The site on this actinomycete acyl carrier protein posed a problem of mixed chemistry. Exposed aliphatic side chains lay among acids and arginines, so an antibody Fv had to cover nonpolar surface without stranding the charges beside it. All structures here were predicted, and every binding outcome was computed from them rather than measured.

Target sequence: MSVPVRPQHEAHLEVTVSIPDIDVPLRDDIRAVVADILEIDAADIGWTTGFRGEHGADSLTAIEILSALERRFGITIDQDLLSTMTDLSNTYAVIVEAVGKR

Starting Fv: VH: QVQLVQSGAEVKKPGSSVKVSCKASGGSFRPLDMSWVRQAPGQGLEWMGGIDLVWRTANYAQKFQGRVTITADESTSTAYMELSSLRSEDTAVYYCARVNVTIDPDTGHRSARIDIWGQGTTVTVSS VL: QSALTQPASVSASPGQSITISCTGTSSDIGGYNYVSWYQQHPGKAPKLLIFDVSKRPSGVSHRFSGSKSGNTASLTISGLQAEDEADYYCSSRDTSKNYVFGTGTKVTVL

Predicted structure:
Amino acid sequence: MSVPVRPQHEAHLEVTVSIPDIDVPLRDDIRAVVADILEIDAADIGWTTGFRGEHGADSLTAIEILSALERRFGITIDQDLLSTMTDLSNTYAVIVEAVGKR
Amino acid sequence: QVQLVQSGAEVKKPGSSVKVSCKASGGSFRPLDMSWVRQAPGQGLEWMGGIDLVWRTANYAQKFQGRVTITADESTSTAYMELSSLRSEDTAVYYCARVNVTIDPDTGHRSARIDIWGQGTTVTVSS
Amino acid sequence: QSALTQPASVSASPGQSITISCTGTSSDIGGYNYVSWYQQHPGKAPKLLIFDVSKRPSGVSHRFSGSKSGNTASLTISGLQAEDEADYYCSSRDTSKNYVFGTGTKVTVL
Repeated sequence: MSVPVRPQHEAHLEVTVSIPDIDVPLRDDIRAVVADILEIDAADIGWTTGFRGEHGADSLTAIEILSALERRFGITIDQDLLSTMTDLSNTYAVIVEAVGKR
Repeated sequence: QVQLVQSGAEVKKPGSSVKVSCKASGGSFRPLDMSWVRQAPGQGLEWMGGIDLVWRTANYAQKFQGRVTITADESTSTAYMELSSLRSEDTAVYYCARVNVTIDPDTGHRSARIDIWGQGTTVTVSS
Repeated sequence: QSALTQPASVSASPGQSITISCTGTSSDIGGYNYVSWYQQHPGKAPKLLIFDVSKRPSGVSHRFSGSKSGNTASLTISGLQAEDEADYYCSSRDTSKNYVFGTGTKVTVL
């Protein structure tokens, strides 16, 4: 158990994990783009809340999010990754990797 | 070029079920959605439902809710439509069709259209 | 649930132009730009002619054009040819993210 157990944290998601060093400006930028596409307030999107299950996203929404993120960050995202972009946390991981390949 | 190849014709008795397959070949199964459309003899096109390959969620026209099940197996690039409790009025040609979803990179314009059709599967329901 | 309304048939002579109407509601054609048009010859699967109201796929003749105004979309076939004799269907996506087809129009070339 190398990663999961640490000194006490107040993380809502902590059951398993320490909180990695999140690029907060990047996270918030991604959240704003996704919220605009979903037509909801950015505050209503939790880190792990499902775009489809909680916010009613469909295939058109998924491709809109991908396209908007590509434009925002000047990157190319493999469309095979769409099925993994299910919430902000997974989407953040995809963006970090794609930006790193630039 | 992507082609959709459907399973062969079926003759069924009332009250039974039919399951039609639709295999994508000659390209990628990467359409975001797959739709099922039927056409009774001498009649028009009728959308039955579809499946979202991104979210793996089926969506059904109200008329078919409760009788139709649409699924997909990404590993074989095959979609399926199963229609239960068959009646004589379910006699029709059943088409699978790809829904192409794109965003215009210059304008942000949204596009969603049914663009590639399978050859059709004739299902005849008779006693 | 309701099909989009099309005229049942349209006829014209070779070389003439025809227009096929497709009327829906503000919940489909009026509210969105996902109008498509399909050509279907007897015994064949439908073929996409027009999408996004007015765009042609690669390989579709410039004789086919589409437009909409309010809740009504239109397909125009200019320079009518014998091979244009077929059934034509419109479609749209609606507010429930379902697709709806028109009732169909039989085009006869005289």

Numbering is sequential along each chain. Binder residues are marked VH or VL, and unmarked residues belong to the target. Each step modified the reference, the best design up to that point.

## Step 1: VH I103Y

The VH I103Y mutant was predicted to bind far more avidly than the starting design. In CDR-H3, the isoleucine had rested against I63, E64 and S67, whereas the tyrosine met only E64. Further along the loop, however, VH P105 gained contact with S67 and R71, and VH D106 formed a salt bridge to R71. The ring may have helped by reseating the loop along the target helix. This became the reference.

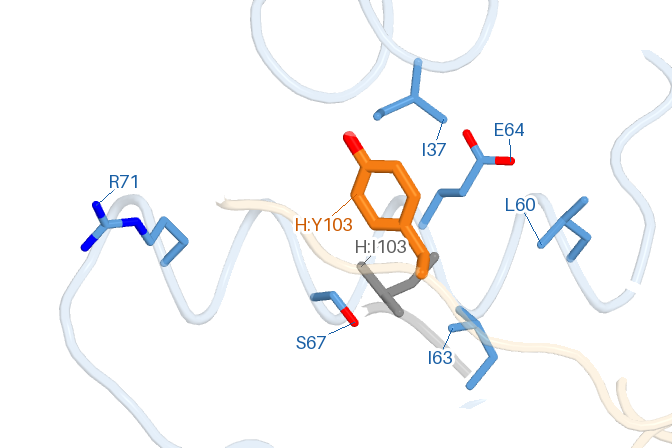
VH I103Y near target I63, E64, S67 and R71, with the old side chain gray, the new one orange and target residues blue. These views use one predicted model apiece and draw its polar contacts as dashes; some don't hold up in repeat predictions, and the text doesn't count them.

## Step 2: VH Y103P

The computed verdict on VH Y103P was much worse. The tyrosine had lain against E64, but the proline variant could not be placed reliably on the target. Proline removes the aromatic ring and restricts the backbone, either of which might have unsettled CDR-H3.

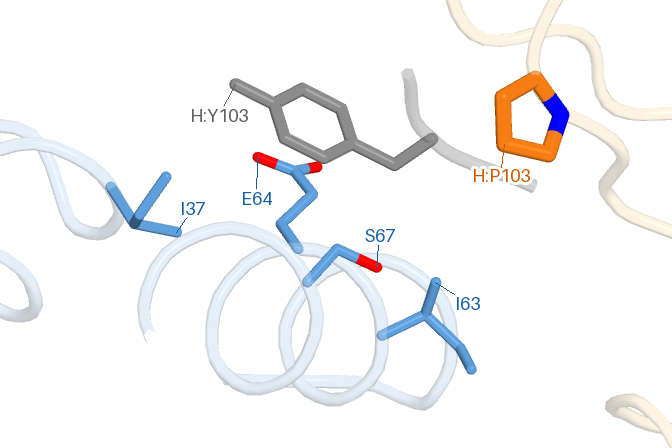
VH Y103P laid onto the reference pose, near target I63, E64 and S67.

## Step 3: VH Y103D and R110T

Per the model, VH Y103D with VH R110T probably impaired recognition severely. No trustworthy complex emerged. The pair put an acid where tyrosine had touched E64 and removed the CDR-H3 arginine that covered L60 and paired with E64. Charge repulsion was plausible, though the two effects could not be separated.

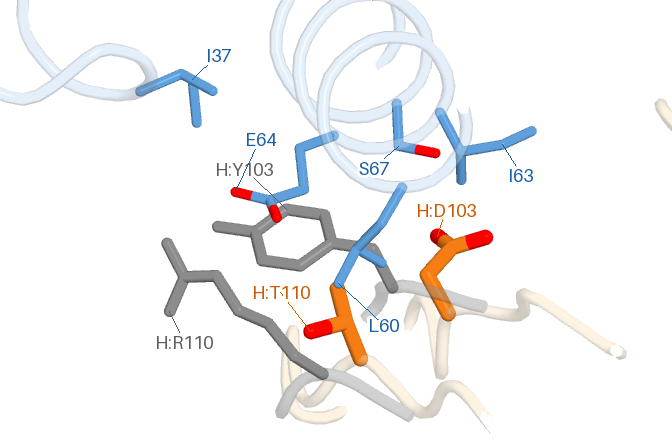
VH Y103D and R110T laid onto the reference pose, near target L60, I63, E64 and S67.

## Step 4: VH R110M

The takeaway for VH R110M was that predicted binding deteriorated sharply. Methionine offered a long, flexible chain that might have covered L60, but no charge for E64, and its complex was too uncertain to interpret. Nonpolar length alone seemed a poor substitute for arginine.

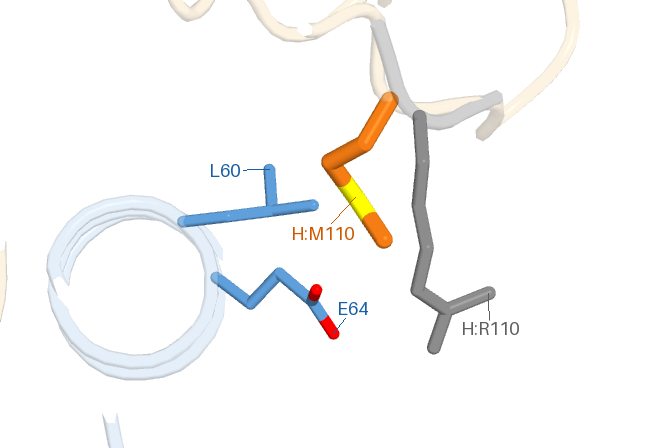
VH R110M laid onto the reference pose, near target L60 and E64.

## Step 5: VH D52N

The VH D52N mutant was expected to bind less avidly than the reference. The CDR-H2 aspartate had touched D58 and S59 and hydrogen-bonded to the S59 backbone. Asparagine still bonded to S59 but gave up the backbone bond and the D58 contact, while VH Y103 reached S67. A carboxylate was perhaps the better acceptor for the backbone NH there.

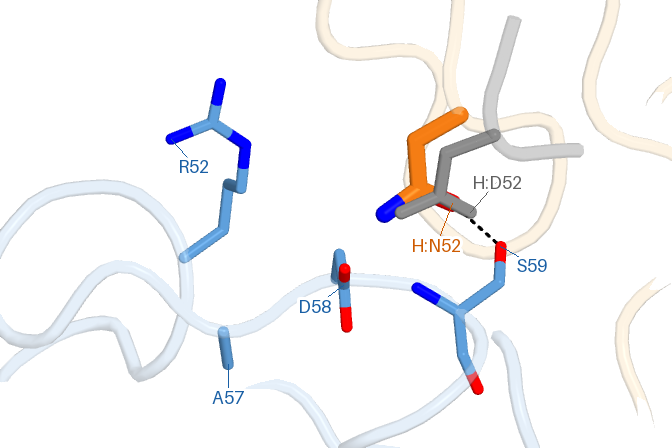
VH D52N near target R52, A57, D58 and S59.

## Step 6: VH V54N and Y103F

In a word, the prediction for VH V54N with VH Y103F was worse. The CDR-H2 valine had sat against S59, A62 and L82. Asparagine kept L82 but traded the other two for S83, bonding to its backbone. Phenylalanine touched E64 and S67, and VH D52 added a hydrogen bond to S59. The cost could have come from a polar amide on a largely nonpolar patch, the missing tyrosine hydroxyl, or both.

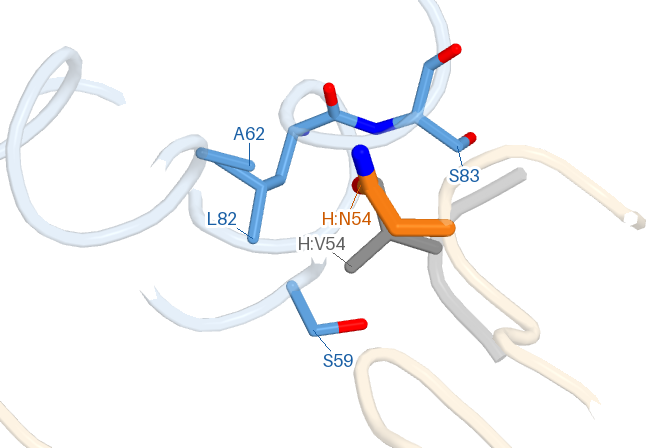
VH V54N near target S59, A62, L82 and S83.

## Step 7: VH R110Y

According to the model, VH R110Y probably weakened recognition greatly. Arginine's contacts with L60 and E64 gave way to an unresolved binding mode. Tyrosine supplies bulk and a hydrogen-bond donor but, like methionine, no positive charge, which again suggested that the salt bridge mattered.

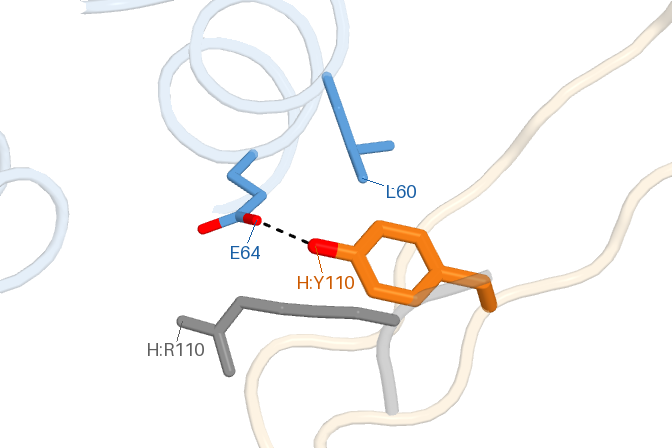
VH R110Y near target L60 and E64.

## Step 8: VH W55F

For VH W55F, the upshot was that computed binding improved. The CDR-H2 tryptophan had contacted R52, A57, D58, A62, S83 and T86. Phenylalanine kept all but S83 and reached F51. Meanwhile VH D52 formed a salt bridge with target R52, and VH Y103 touched S67. The smaller ring probably fitted this recess better, allowing its neighbors to settle in. The change was carried forward.

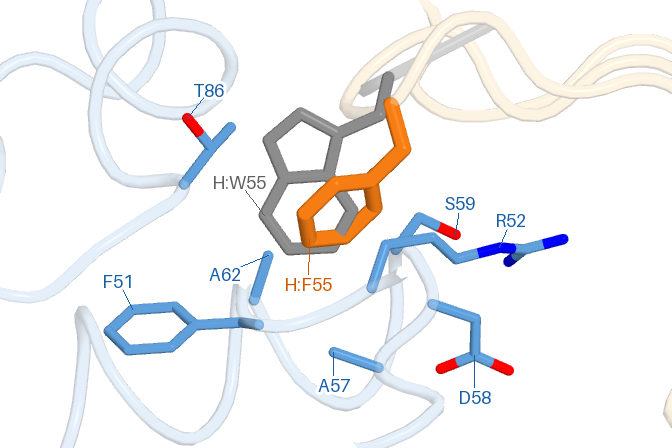
VH W55F among target F51, R52, A57, D58, A62 and T86.

## Step 9: VH R113F and VL K97G

The VH R113F, VL K97G mutant was predicted to bind about as well as the reference. VH position 113 made no lasting target contact with either side chain. In CDR-L3, glycine gave up the lysine's salt bridge to D58 and its hydrogen bond to the G56 backbone. VH L32 also left L82, and VH D52 lost its bridge to target R52. The contacts did not explain why these losses cost so little. Neither change was kept.

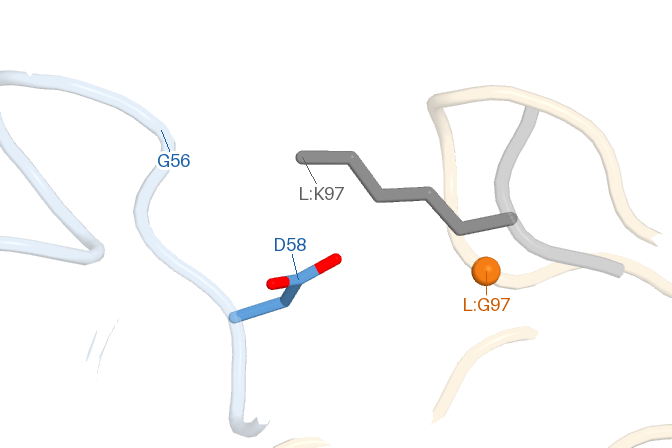
VL K97G near target G56 and D58.

## Step 10: VL R93E

VL R93E could be summed up as worse in the prediction. The CDR-L3 arginine had paired with D58, whereas glutamate found no stable partner. VL K97 also lost its packing against D58 and its bond to G56. Reversing the charge probably pushed the loop away from this acidic spot.

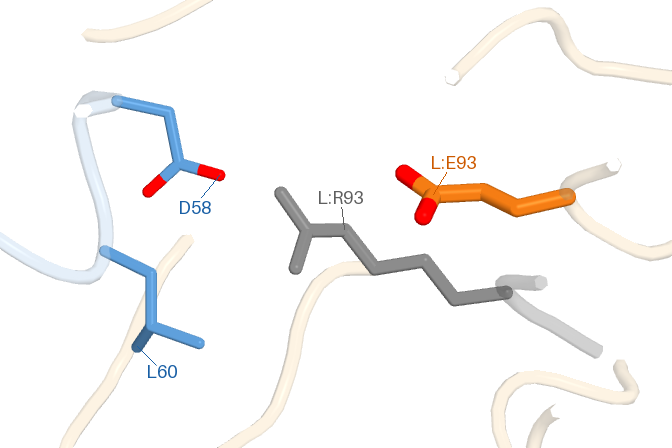
VL R93E near target D58 and L60.

## Step 11: VH Y103H and R110F

Per the model, VH Y103H with VH R110F probably damaged recognition badly. Histidine only grazed S67 and R71, where tyrosine had rested on E64 and S67. Phenylalanine spread over L60, I63, E64 and S67 but could form no salt bridge, and VH L32 lost L82. Neither change could be blamed alone, but broader packing at VH 110 did not rescue the pair.

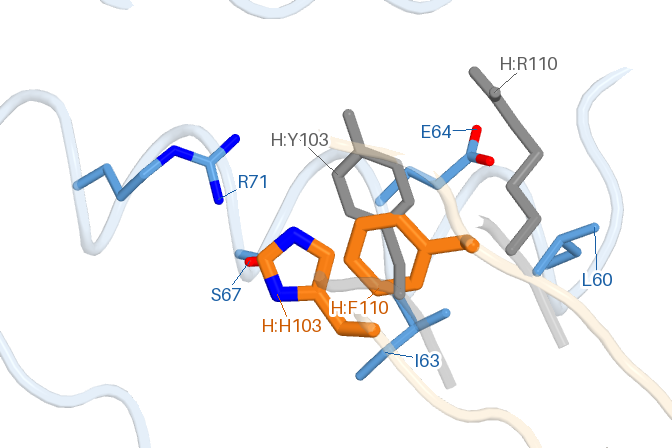
VH Y103H and R110F near target L60, I63, E64, S67 and R71.

## Step 12: VH Y103M

The takeaway for VH Y103M was a steep fall in modelled binding. Methionine touched E64 and S67 just as tyrosine had, and VH V101 gained S59, so the contacts offered no explanation. Given the earlier result with isoleucine, a broad, rigid ring may have supported the loop better than a nonaromatic chain.

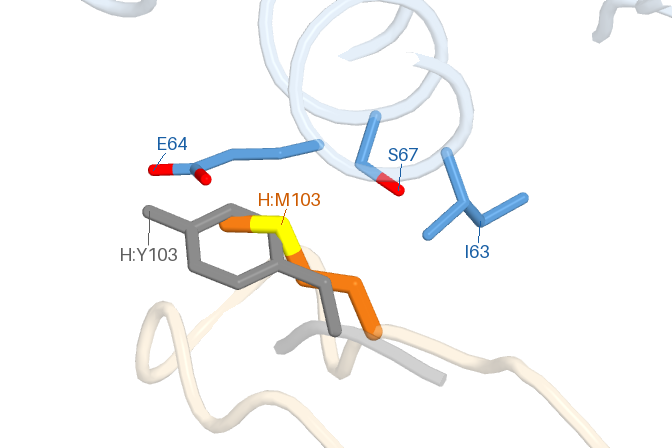
VH Y103M near target I63, E64 and S67.

## Step 13: VH D33E

The VH D33E mutant was expected to bind less tightly than the reference. Glutamate preserved this CDR-H1 position's hydrogen bond to S59 and added some packing there, but its extra methylene brought the carboxylate close to D58. The shorter aspartate apparently reached the serine without that repulsion.

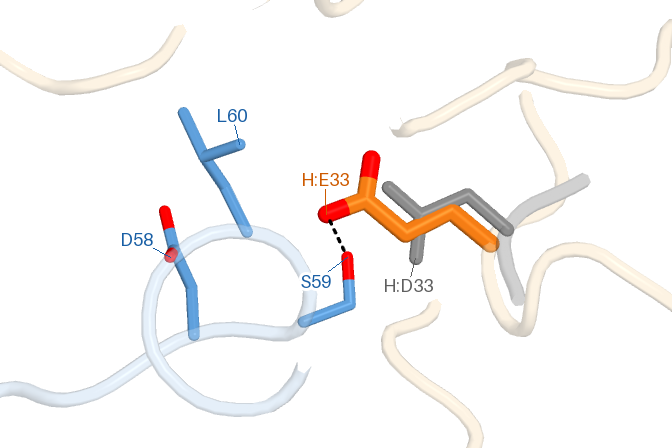
VH D33E near target D58, S59 and L60.

## Step 14: VL Y32Q and K97Y

The one-word prediction for VL Y32Q with VL K97Y was better. VL position 32, in CDR-L1, had no persistent target contact before or after. Tyrosine at VL 97 surrendered the salt bridge to D58 but still lay against that residue, bonded to the G56 backbone and now also covered R52. VH R110 lost its packing on E64 while keeping the salt bridge. Aromatic contact with the target arginine was a plausible benefit, although neither change was tested alone. Both entered the reference.

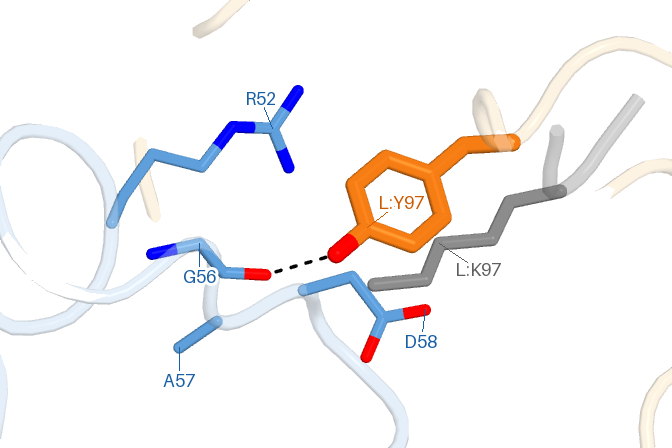
VL K97Y near target R52, G56, A57 and D58.

## Step 15: VH S111G

In the model, VH S111G probably impaired recognition heavily. Serine and glycine both merely brushed L60. Elsewhere in CDR-H3, VH P105 exchanged a backbone hydrogen bond to R71 for simple packing, and VH R110 regained packing on E64. These small shifts hardly accounted for the loss, but glycine's flexibility may have loosened the loop.

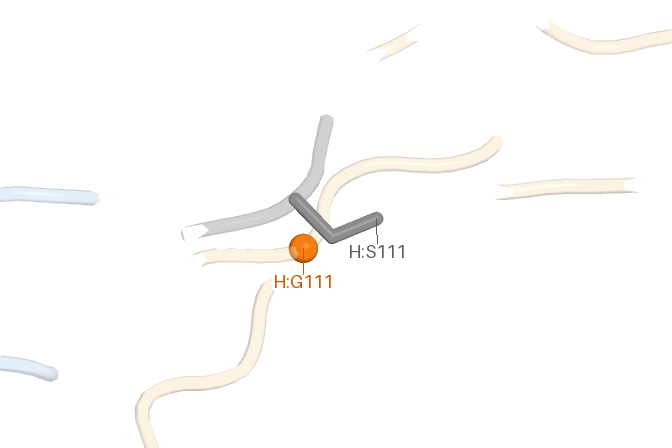
VH S111G, with no target residue close enough to be drawn.

## Step 16: VH D106Q

With VH D106Q, predicted binding held steady. The aspartate's salt bridge to R71 dwindled to a glancing glutamine contact. That ion pair seemed to contribute little net benefit, perhaps because water competed for both charges. The reference kept the aspartate.

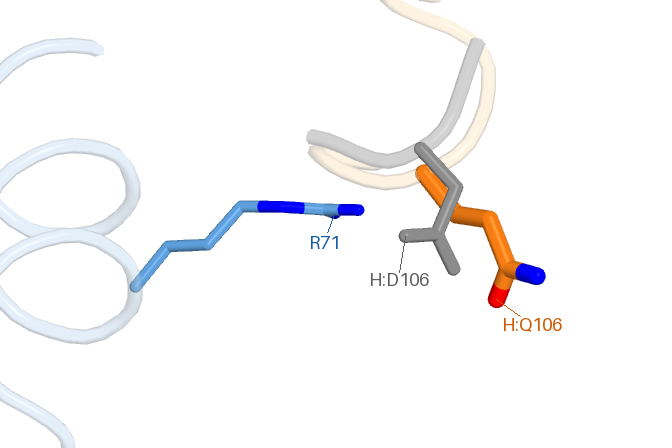
VH D106Q near target R71.

## Step 17: VH H109G

The VH H109G mutant was expected to bind much as the reference did. Neither residue engaged the target consistently. This CDR-H3 position tolerated glycine, unlike VH 111, but the change offered no gain and was not kept.

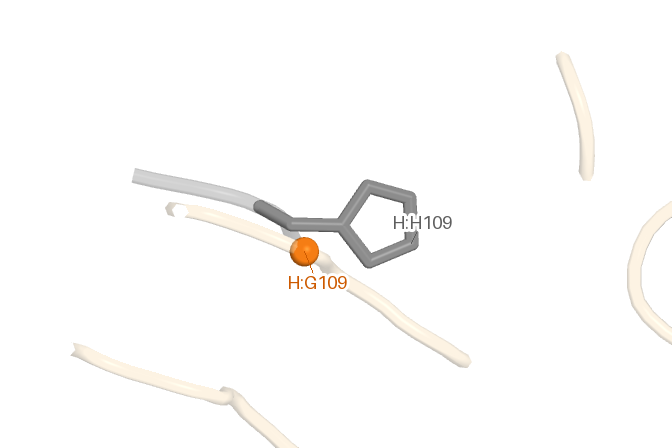
VH H109G, with no target residue close enough to be drawn.

## The resulting design

The best design came from step 14 and carried VH W55F, VH I103Y, VL Y32Q and VL K97Y. It was predicted to bind far better than the start, with moderate confidence in the modelled interface.

Final Fv: VH: QVQLVQSGAEVKKPGSSVKVSCKASGGSFRPLDMSWVRQAPGQGLEWMGGIDLVFRTANYAQKFQGRVTITADESTSTAYMELSSLRSEDTAVYYCARVNVTYDPDTGHRSARIDIWGQGTTVTVSS VL: QSALTQPASVSASPGQSITISCTGTSSDIGGQNYVSWYQQHPGKAPKLLIFDVSKRPSGVSHRFSGSKSGNTASLTISGLQAEDEADYYCSSRDTSYNYVFGTGTKVTVL

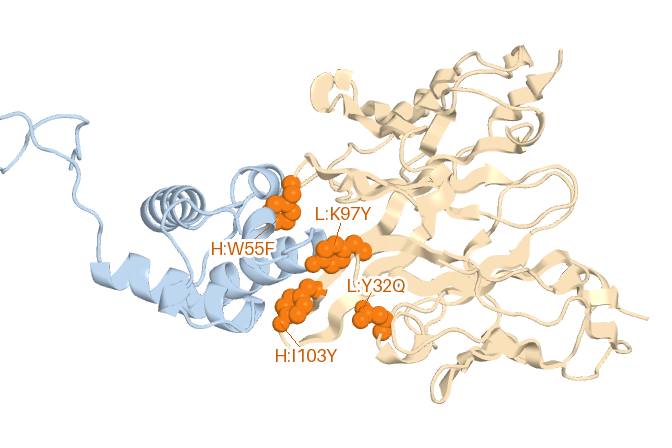
The final complex, with the target pale blue, the binder pale orange and side chains that differ from the start as orange spheres.

## What the site favored

Along the helix bearing L60, I63, E64 and S67, the predictions favored tyrosine at VH 103 and arginine at VH 110, which combined nonpolar cover with a countercharge. VH V101 and VL Y34 added packing there. In the recess by F51, A62 and T86, they preferred phenylalanine to tryptophan at VH 55, with VH V54 and VH L32 covering nearby L82.

Around D58 and S59, they favored short acids at VH 33 and VH 52 and a positive charge at VL 93. Tyrosine at VL 97, against R52 and D58, was favored in combination with VL Q32. The salt bridges from VH D106 and VL K97 appeared dispensable.

The predictions argued against removing the charge at VH 110 or VH 52, replacing VH Y103 with a nonaromatic residue, bringing further negative charge toward D58, and putting glycine at VH 111.